# Shaping a minibinder for an Hsp90 activator homologue

The surface this binder covers centres on a helix that presents both charged and nonpolar side chains. Around it lie a second helix, neighbouring strands and an acidic turn. The target is the Activator of Hsp90 ATPase homologue 1/2-like C-terminal domain-containing protein from Actinomycetes.

Target sequence: MATKNSAQRVIDAPAGEIFDFLSNPDRHAETDGSGMVVSADKAERITTVGQVFTMNMTKEDGDYQTRNEVFAVQENKVIGWKNLKNVTAEVSVGAKWLYELESVDADHTRVTLTYDRSEIEDEAVRSMSEKFDDEFLERSLDSVAAAVAGS

The 72-residue minibinder meets it with one helix and the adjoining strands.

Starting binder: ERYKLFLNDDDDMWLMAHKGKLYVVLDNGKVLEYPLQFMPFILNFFRALGDDYEIEVEEDDDGYIIIRIRRR

Backbone model:
């Protein structure tokens, strides 16, 4: 039973620039191509395991809020968080996102994004979580590359 | 049951909303019951996946709201 899937890409940026983007929740809104307003609540930089940050989203079906907890962080190398809850819908989620950065050289970084479903308990959430396939993860990495390139 | 009449092999998920309840039908035919506020969570989830999914909404004569979600 596969509970994880990953995608990998070399991004034309130093690891420090990519990590700086990923560790700043306010910048995560820069990858939203839908045209909706997205903001972070308590927009502090991610530095510490156990840190919690909240994202406020506006979508066609209304505003919603997610609560996330950092489970891994190592400067310029690793950052990961668990989506604990969709606060607005009062739905426990449990999906985990992990970015691993490996410098290829000073201007190029191999980034691996892993989606982990092992802690998702709700049956409907687990069924839906299977839609975050490798193609989705590849598009997510492309968005990160575009956002970093635009800075 | 009425909701089973709407199950289609092409659907990735479908939902039925009636009288403040949401019924979610999984691929294996299992039916889960949730409060109605679970519906926007599901819709936003599929919209966050991009334009790959079509969401079709229909209201029948008895006031049932049927939502079908399928990959384009």
């Amino acid at each position: 039973m596969a509970t994880k899937n990953s995608a990998q890409r070399v991004i034309d940026a130093p690891a420090g620039e990519i990590f700086d983007f990923l560790s700043n929740p306010d910048r995560h809104a820069e990858t939203d191509g839908s045209g909706m307003v997205v903001s972070a609540d308590k927009a502090e930089r991610i530095t510490t395991v156990g840190q919690v940050f909240t994202m406020n989203m506006t979508k066609e079906d209304g505003d919603y809020q997610t609560r996330n907890e950092v489970f891994a962080v190592q400067e310029n190398k690793v950052i990961g968080w668990k989506n604990l809850k969709n606060v607005t819908a009062e739905v426990s989620v449990g999906a985990k996102w992990l970015y691993e950065l490996e410098s290829v050289d000073a201007d190029h970084t191999r980034v691996t994004l892993t989606y982990d479903r092992s802690e998702i308990e709700d049956e409907a959430v687990r069924s839906m979580s299977e839609k975050f396939d490798d193609e989705f993860l590849e598009r997510s990495l492309d968005s990160v590359a575009a956002a970093v390139a635009g800075s | 049951e009425r909701y089973k009449l709407f199950l289609n092999d092409d659907d990735d998920m479908w939902l039925m909303a009636h009288k403040g309840k949401l019924y979610v039908v999984l691929d294996n035919g299992k039916v889960l019951e949730y409060p109605l506020q679970f519906m926007p969570f599901i819709l936003n989830f599929f919209r966050a996946l991009g334009d790959d999914y079509e969401i079709e909404v229909e209201e029948d004569d008895d006031g049932y709201i049927i939502i079908r979600i399928r990959r384009r």

Every complex here is modelled, so structures and outcomes alike are predictions rather than measurements. Each candidate makes one or more swaps in the reference, the best binder so far, and is compared with it.

## 1. Y34L

The binder's Tyr34, on its third strand, rests against target Asp122 and Ala124 and hydrogen-bonds to the aspartate. What happens with leucine there?

The result is a large predicted loss, and the starting design remains the reference. No reliable pose emerges; leucine probably lacks both the reach and the hydrogen-bonding group this site uses.

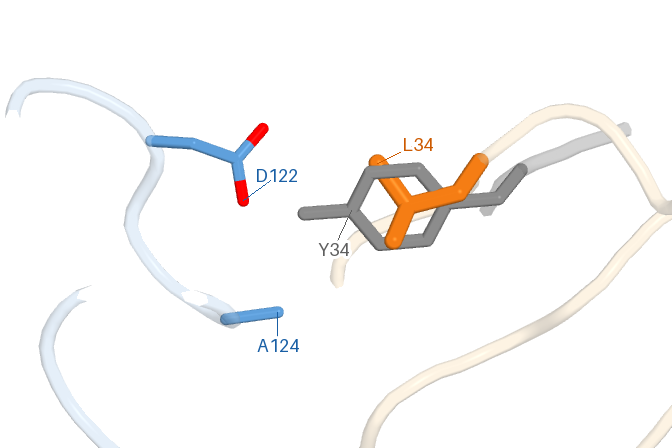
Y34L overlaid on the earlier pose near target Asp122 and Ala124, with the old side chain gray, the new one orange and target residues blue. The close-ups each come from a single predicted structure, whose polar contacts are dashed; the text goes by what most predictions agree on, which may be fewer bonds.

## 2. K30E and R47N

Binder Lys30 forms a salt bridge with target Glu123, while Arg47, on the binder helix, pairs with target Glu60 and Asp61. What follows from reversing one charge and removing the other?

This candidate is far less likely to bind, by the model, and cannot be placed with confidence. Losing positive charge opposite acidic residues is a plausible cause, though neither swap is isolated.

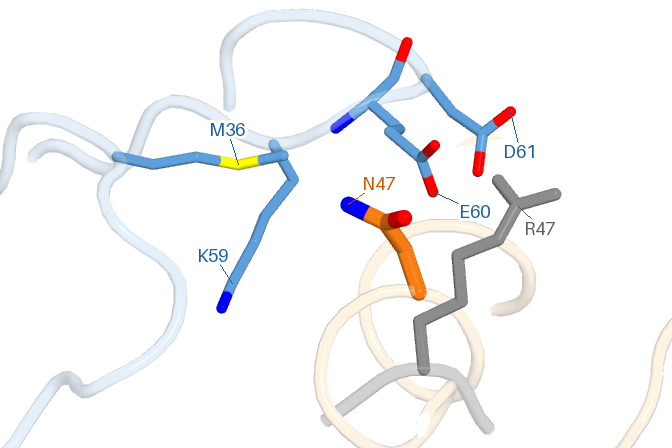
R47N overlaid on the earlier pose, near target Lys59, Glu60 and Asp61.

## 3. Y34F

Phenylalanine keeps the ring of binder Tyr34, which lies against target Asp122 and Ala124, but omits its hydroxyl. How much does that matter?

It makes a far poorer predicted binder, with no dependable pose. Since only the hydroxyl is removed, its hydrogen bond to Asp122 looks important.

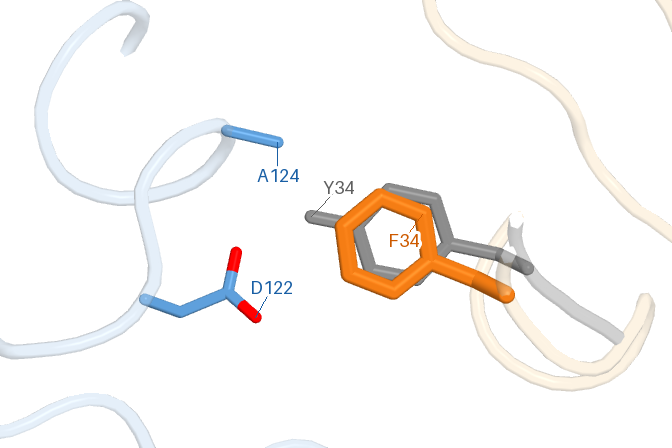
Y34F overlaid on the earlier pose, beside target Asp122 and Ala124.

## 4. L26F

Leu26, on the binder's second strand, only grazes target Glu123 and Ser127. What does a larger, aromatic side chain do here?

The candidate is expected to be a weaker binder, and its placement is uncertain. The ring may fit awkwardly, but such faint original contacts explain little.

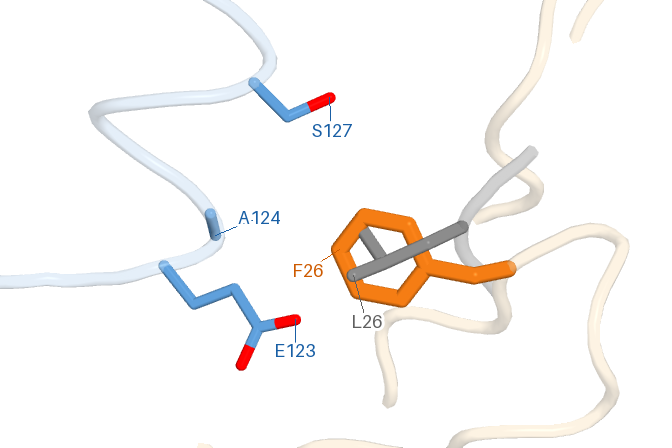
L26F beside target Glu123, Ala124 and Ser127.

## 5. F41L and F45Y

On the binder helix, Phe41 touches target Asn86, Val91, Val125 and Met128, and Phe45 meets target Met128, Lys131 and Phe132. What if the first shrinks and the second gains a hydroxyl?

A large predicted loss follows, without a trustworthy pose. Reduced nonpolar contact or the cost of burying a hydroxyl could be responsible.

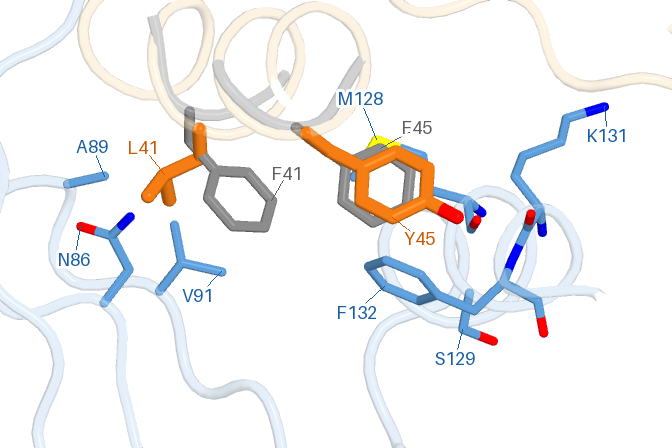
F41L and F45Y overlaid on the earlier pose, near target Val91, Met128, Lys131 and Phe132.

## 6. K30R

Binder Lys30 lies against target Glu123 and pairs with its charge. How does arginine compare?

Predicted binding is essentially unchanged, so the reference keeps lysine. Arginine preserves the salt bridge, suggesting that either positive side chain serves. Binder Leu26 gains contact with Glu123, while binder Phe41 and Arg71 lose their links to target Val91 and Asp133, respectively.

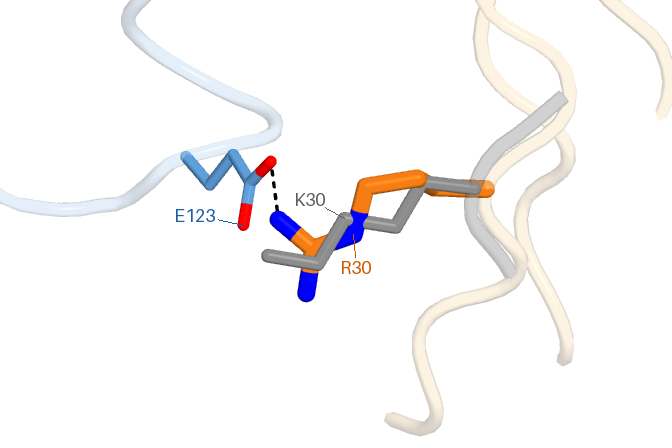
K30R beside target Glu123.

## 7. P40A

Pro40 sits in the binder helix and just brushes target Asp61. What changes when it becomes alanine?

The candidate is a better predicted binder and becomes the reference. Ala40 settles against target Gly62, and binder Tyr34, Gln37 and Phe38 pick up target Val91, Thr88 and Ala89, respectively. Binder Phe41 gives up target Asn86, Val91 and Val125. Removing proline's backbone constraint may let the helix seat differently.

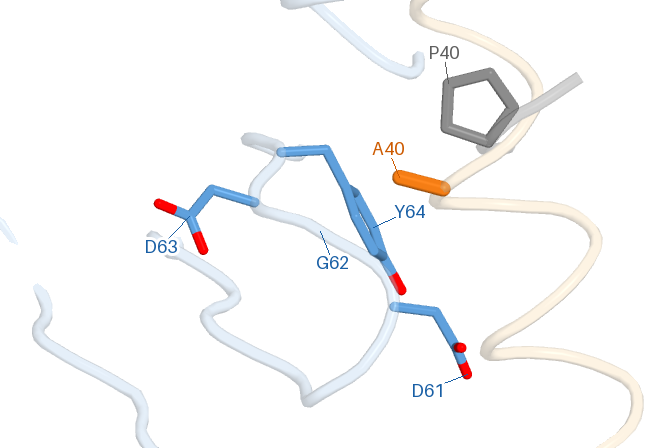
P40A near target Asp61, Gly62 and Tyr64.

## 8. F38Y

Phe38, on the binder helix, now lies against target Ala89 and Val91. What does adding a hydroxyl bring?

By the model, this candidate is less likely to bind, so phenylalanine stays. Tyr38 keeps Val91 and hydrogen-bonds to target Asp122, but binder Tyr34, Gln37 and Ala40 lose their newly gained contacts, while binder Phe41 meets target Asn86, Ala89 and Val91. The extra hydrogen bond apparently fails to repay that rearrangement.

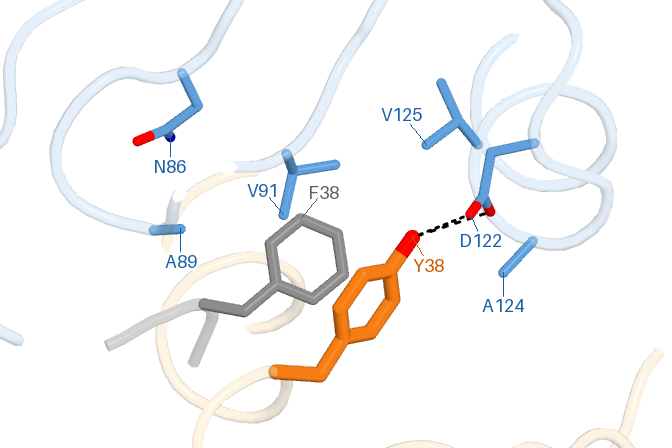
F38Y among target Ala89, Val91 and Asp122.

## 9. D12T, L26K and L43F

Binder Asp12 lightly meets target Lys131; binder Leu26 skims target Glu123, Ala124 and Ser127; and binder Leu43 rests on target Asp61. How do threonine, lysine and phenylalanine fare in their places?

Together they are expected to make a much weaker binder. Lys26 forms a salt bridge with Glu123 and Phe43 retains Asp61, but Thr12 has no lasting contact. The pose shifts, and binder Lys30 and Arg47 lose their packing against Glu123 and Asp61. That disturbance may outweigh the new charge pair.

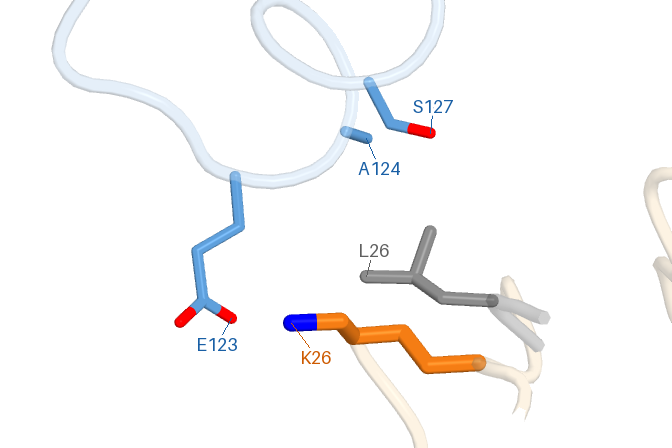
L26K near target Glu123, Ala124 and Ser127.

## 10. L26N

What if binder Leu26 alone changes, putting a small polar amide at the fringe of target Glu123, Ala124 and Ser127?

The predicted loss is large, and no pose is convincing. Because phenylalanine also fares poorly, leucine's shape and nonpolar character may both matter, perhaps within the binder's own fold.

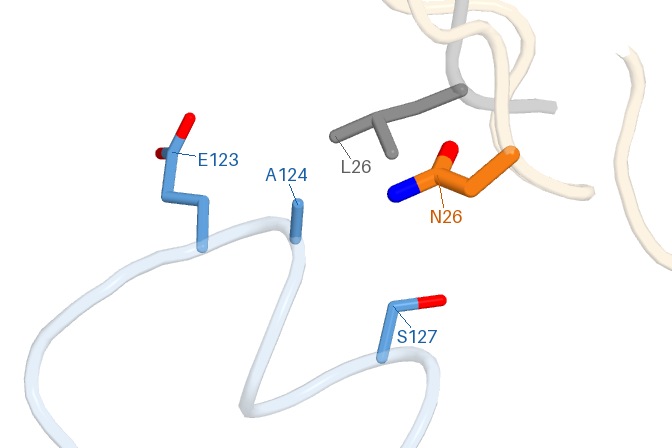
N26, from L26N, beside target Glu123, Ala124 and Ser127.

## 11. L26F, Y34F and Q37N

Binder Leu26 skirts the central target helix, binder Tyr34 contacts target Val91, Asp122 and Ala124, and binder Gln37 touches target Thr88. How do two earlier swaps behave with Ala40 present and Gln37 shortened?

This is a far poorer predicted binder, with no settled placement. The missing hydrogen bond to Asp122 is again a suspect, although the other swaps may contribute.

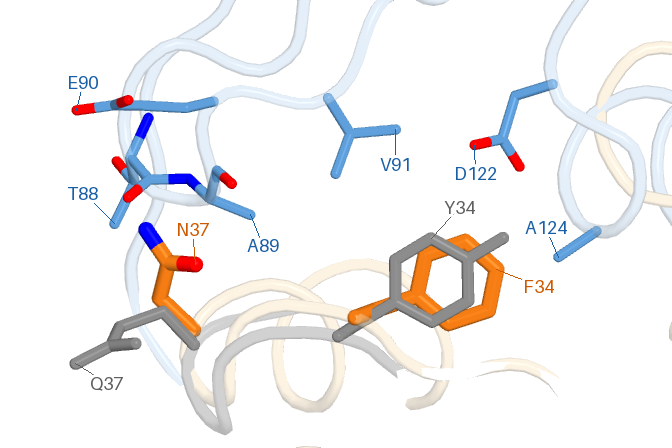
Y34F and Q37N overlaid on the earlier pose, near target Thr88, Val91 and Asp122.

## 12. F38L, L43Y and F45L

Along the binder helix, Phe38 covers target Ala89 and Val91, Leu43 meets target Asp61, and Phe45 touches target Met128, Lys131 and Phe132. What comes of redistributing the aromatic rings?

Binding becomes far less likely, by the model, and the pose is unresolved. Leucines may underfill the two phenylalanine sites, but a cost from Tyr43 cannot be excluded.

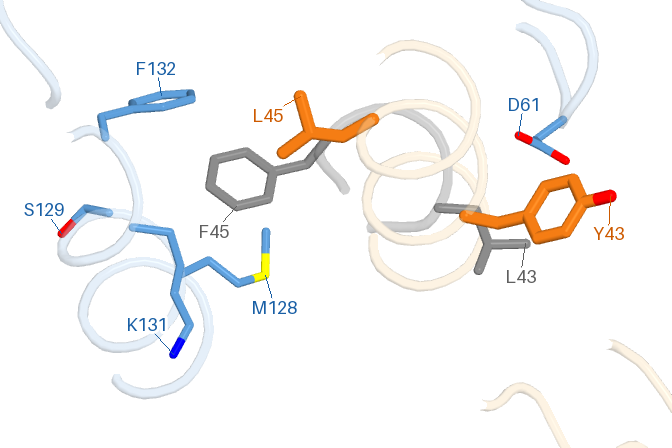
F45L and L43Y overlaid on the earlier pose, near target Asp61, Met128, Lys131 and Phe132.

## 13. N44D

Asn44, on the binder helix, sits against target Lys59 and Tyr64 and hydrogen-bonds to the backbone of target Gly62. What does a negative side chain of similar shape do?

It yields a predicted gain, and N44D joins the reference. Asp44 trades the backbone bond for a salt bridge with Lys59 and a hydrogen bond to Tyr64, a likely source of the benefit. Elsewhere, binder Leu26 gains target Ala124, and binder Arg47 loses packing against target Asp61.

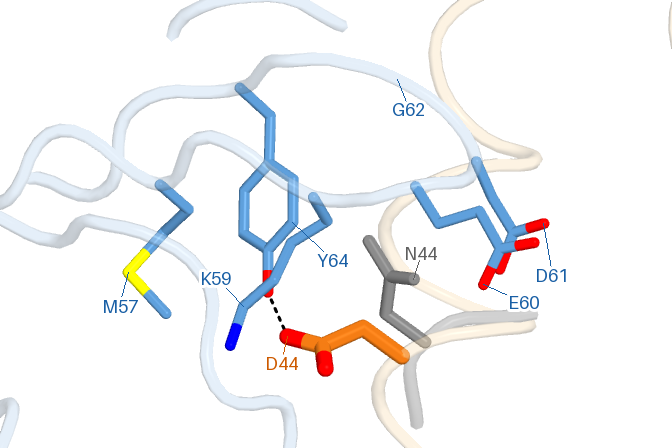
N44D among target Lys59, Gly62 and Tyr64.

## 14. Q37E and L49F

Toward opposite ends of the binder helix, Gln37 touches target Thr88, and Leu49 meets target Lys131, Phe132 and Phe136, with a backbone hydrogen bond to target Arg139. What happens with glutamate and phenylalanine?

The candidate is expected to be a stronger binder, and both swaps carry forward. Glu37 reaches target Ala89 as well as Thr88, while Phe49 keeps the same packing partners without the hydrogen bond. Binder Asp52 gains a salt bridge with Arg139, and binder Leu26 loses target Ala124. A ring may suit the target's two phenylalanines, but neither swap can be credited alone.

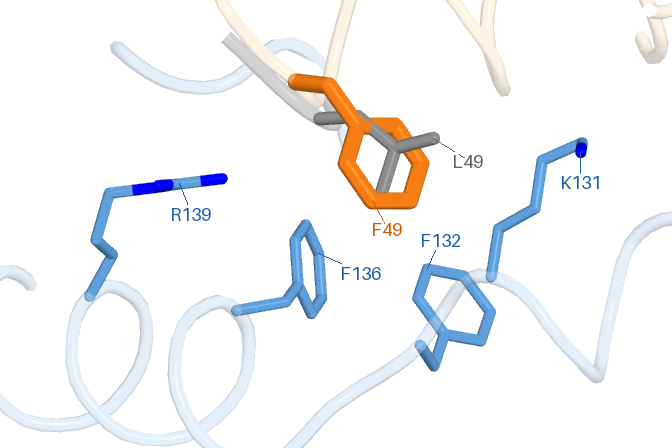
L49F near target Lys131, Phe132, Phe136 and Arg139.

## 15. F41Y

Binder Phe41 now rests against target Tyr64 and Met128. How does this ring respond to a hydroxyl?

The candidate is about as likely to bind, by the model, and the reference stands. Tyr41 keeps both partners, so the hydroxyl seems tolerated without adding anything.

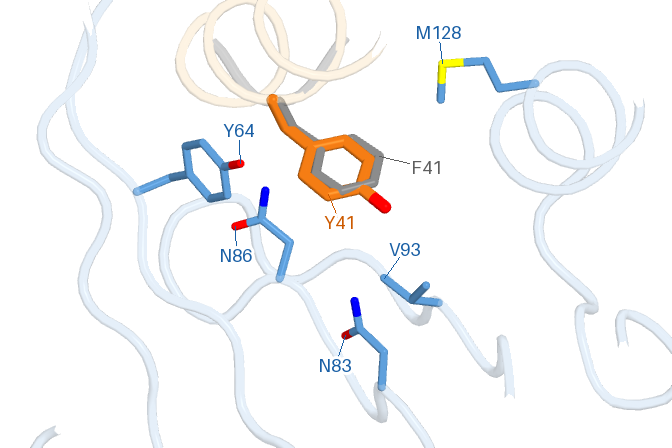
F41Y near target Tyr64, Asn86 and Met128.

## 16. K4L, E37S and A48S

Lys4, in a binder loop, has no persistent target contact. Binder Glu37 touches target Thr88 and Ala89, and binder Ala48 meets target Phe136. What do a leucine and two serines change?

They bring a large predicted loss and are dropped. Leu4 still lacks a steady partner, Ser37 only brushes Ala89, and Ser48 skims target Phe132 and Phe136. Looser packing along the helix may be responsible, though an indirect effect of K4L is possible.

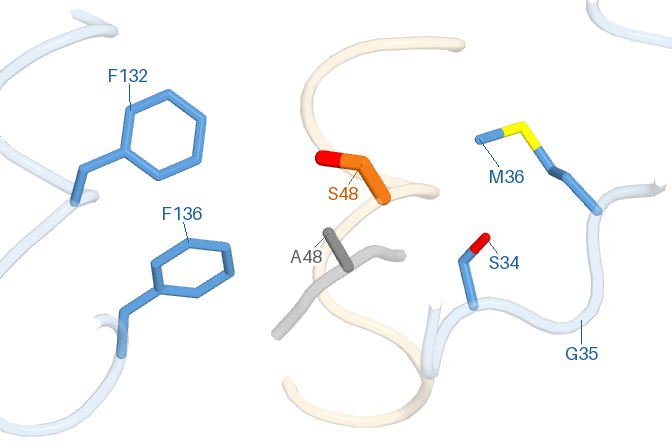
A48S near target Met36, Phe132 and Phe136.

## 17. M16L, F41Y and Y53F

Met16, on the binder's first strand, has no regular target partner. Binder Phe41 touches target Tyr64 and Met128, and Tyr53, on the binder's fourth strand, meets target Lys131. What do these conservative swaps do together?

They give a better predicted binder, which becomes the reference. Tyr41 and Phe53 keep the same partners, Leu16 gains none, and binder Leu26 regains target Ala124. F41Y alone makes little difference, pointing to the other swaps or the combination, but the contacts do not settle why.

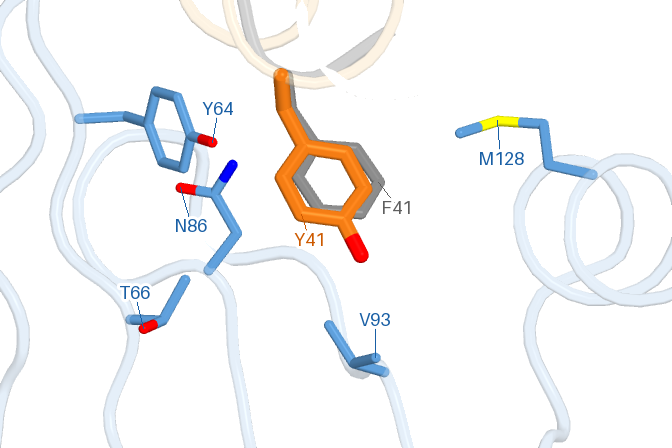
F41Y among target Tyr64, Thr66 and Met128.

## What does this target want from a binder?

That last candidate is the best overall, carrying M16L, Q37E, P40A, F41Y, N44D, L49F and Y53F. It is expected to be a far stronger binder than the start, and its interface is modelled with confidence.

Final binder: ERYKLFLNDDDDMWLLAHKGKLYVVLDNGKVLEYPLEFMAYILDFFRAFGDDFEIEVEEDDDGYIIIRIRRR

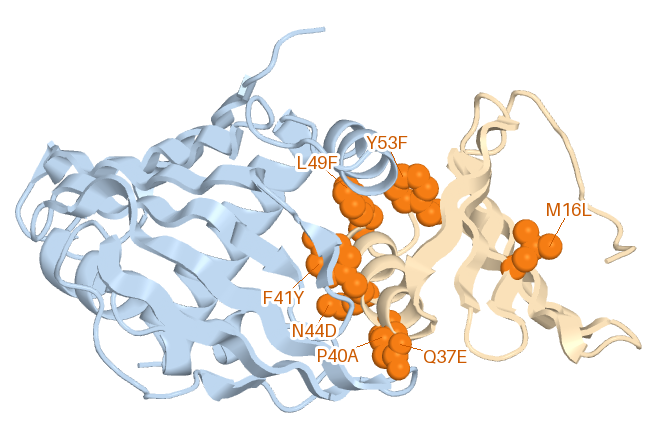
The whole final complex, with the target pale blue, the binder pale orange and side chains that differ from the start as orange spheres.

The predictions favor an aromatic face on the binder helix: Phe38 against target Ala89 and Val91, phenylalanine or tyrosine at 41 against target Tyr64 and Met128, and Phe45, Phe46 and Phe49 across target Met128, Lys131, Phe132 and Phe136. Alanine is preferred to proline at binder position 40.

Around that face, they favor matched polar partners: binder Tyr34 with target Asp122, binder Asp44 with target Lys59 and Tyr64, and lysine or arginine at binder position 30 with target Glu123. Binder Arg47 and Asp52 add salt bridges to target Asp61 and Arg139, respectively.

They argue against removing the binder's Tyr34 hydroxyl, adding one to Phe38, or replacing Leu26 with a bulky or polar residue. With less certainty, because the swaps come in groups, they also discourage shrinking the helix's aromatic side chains, placing serines at 37 and 48, and removing the positive charges at 30 and 47.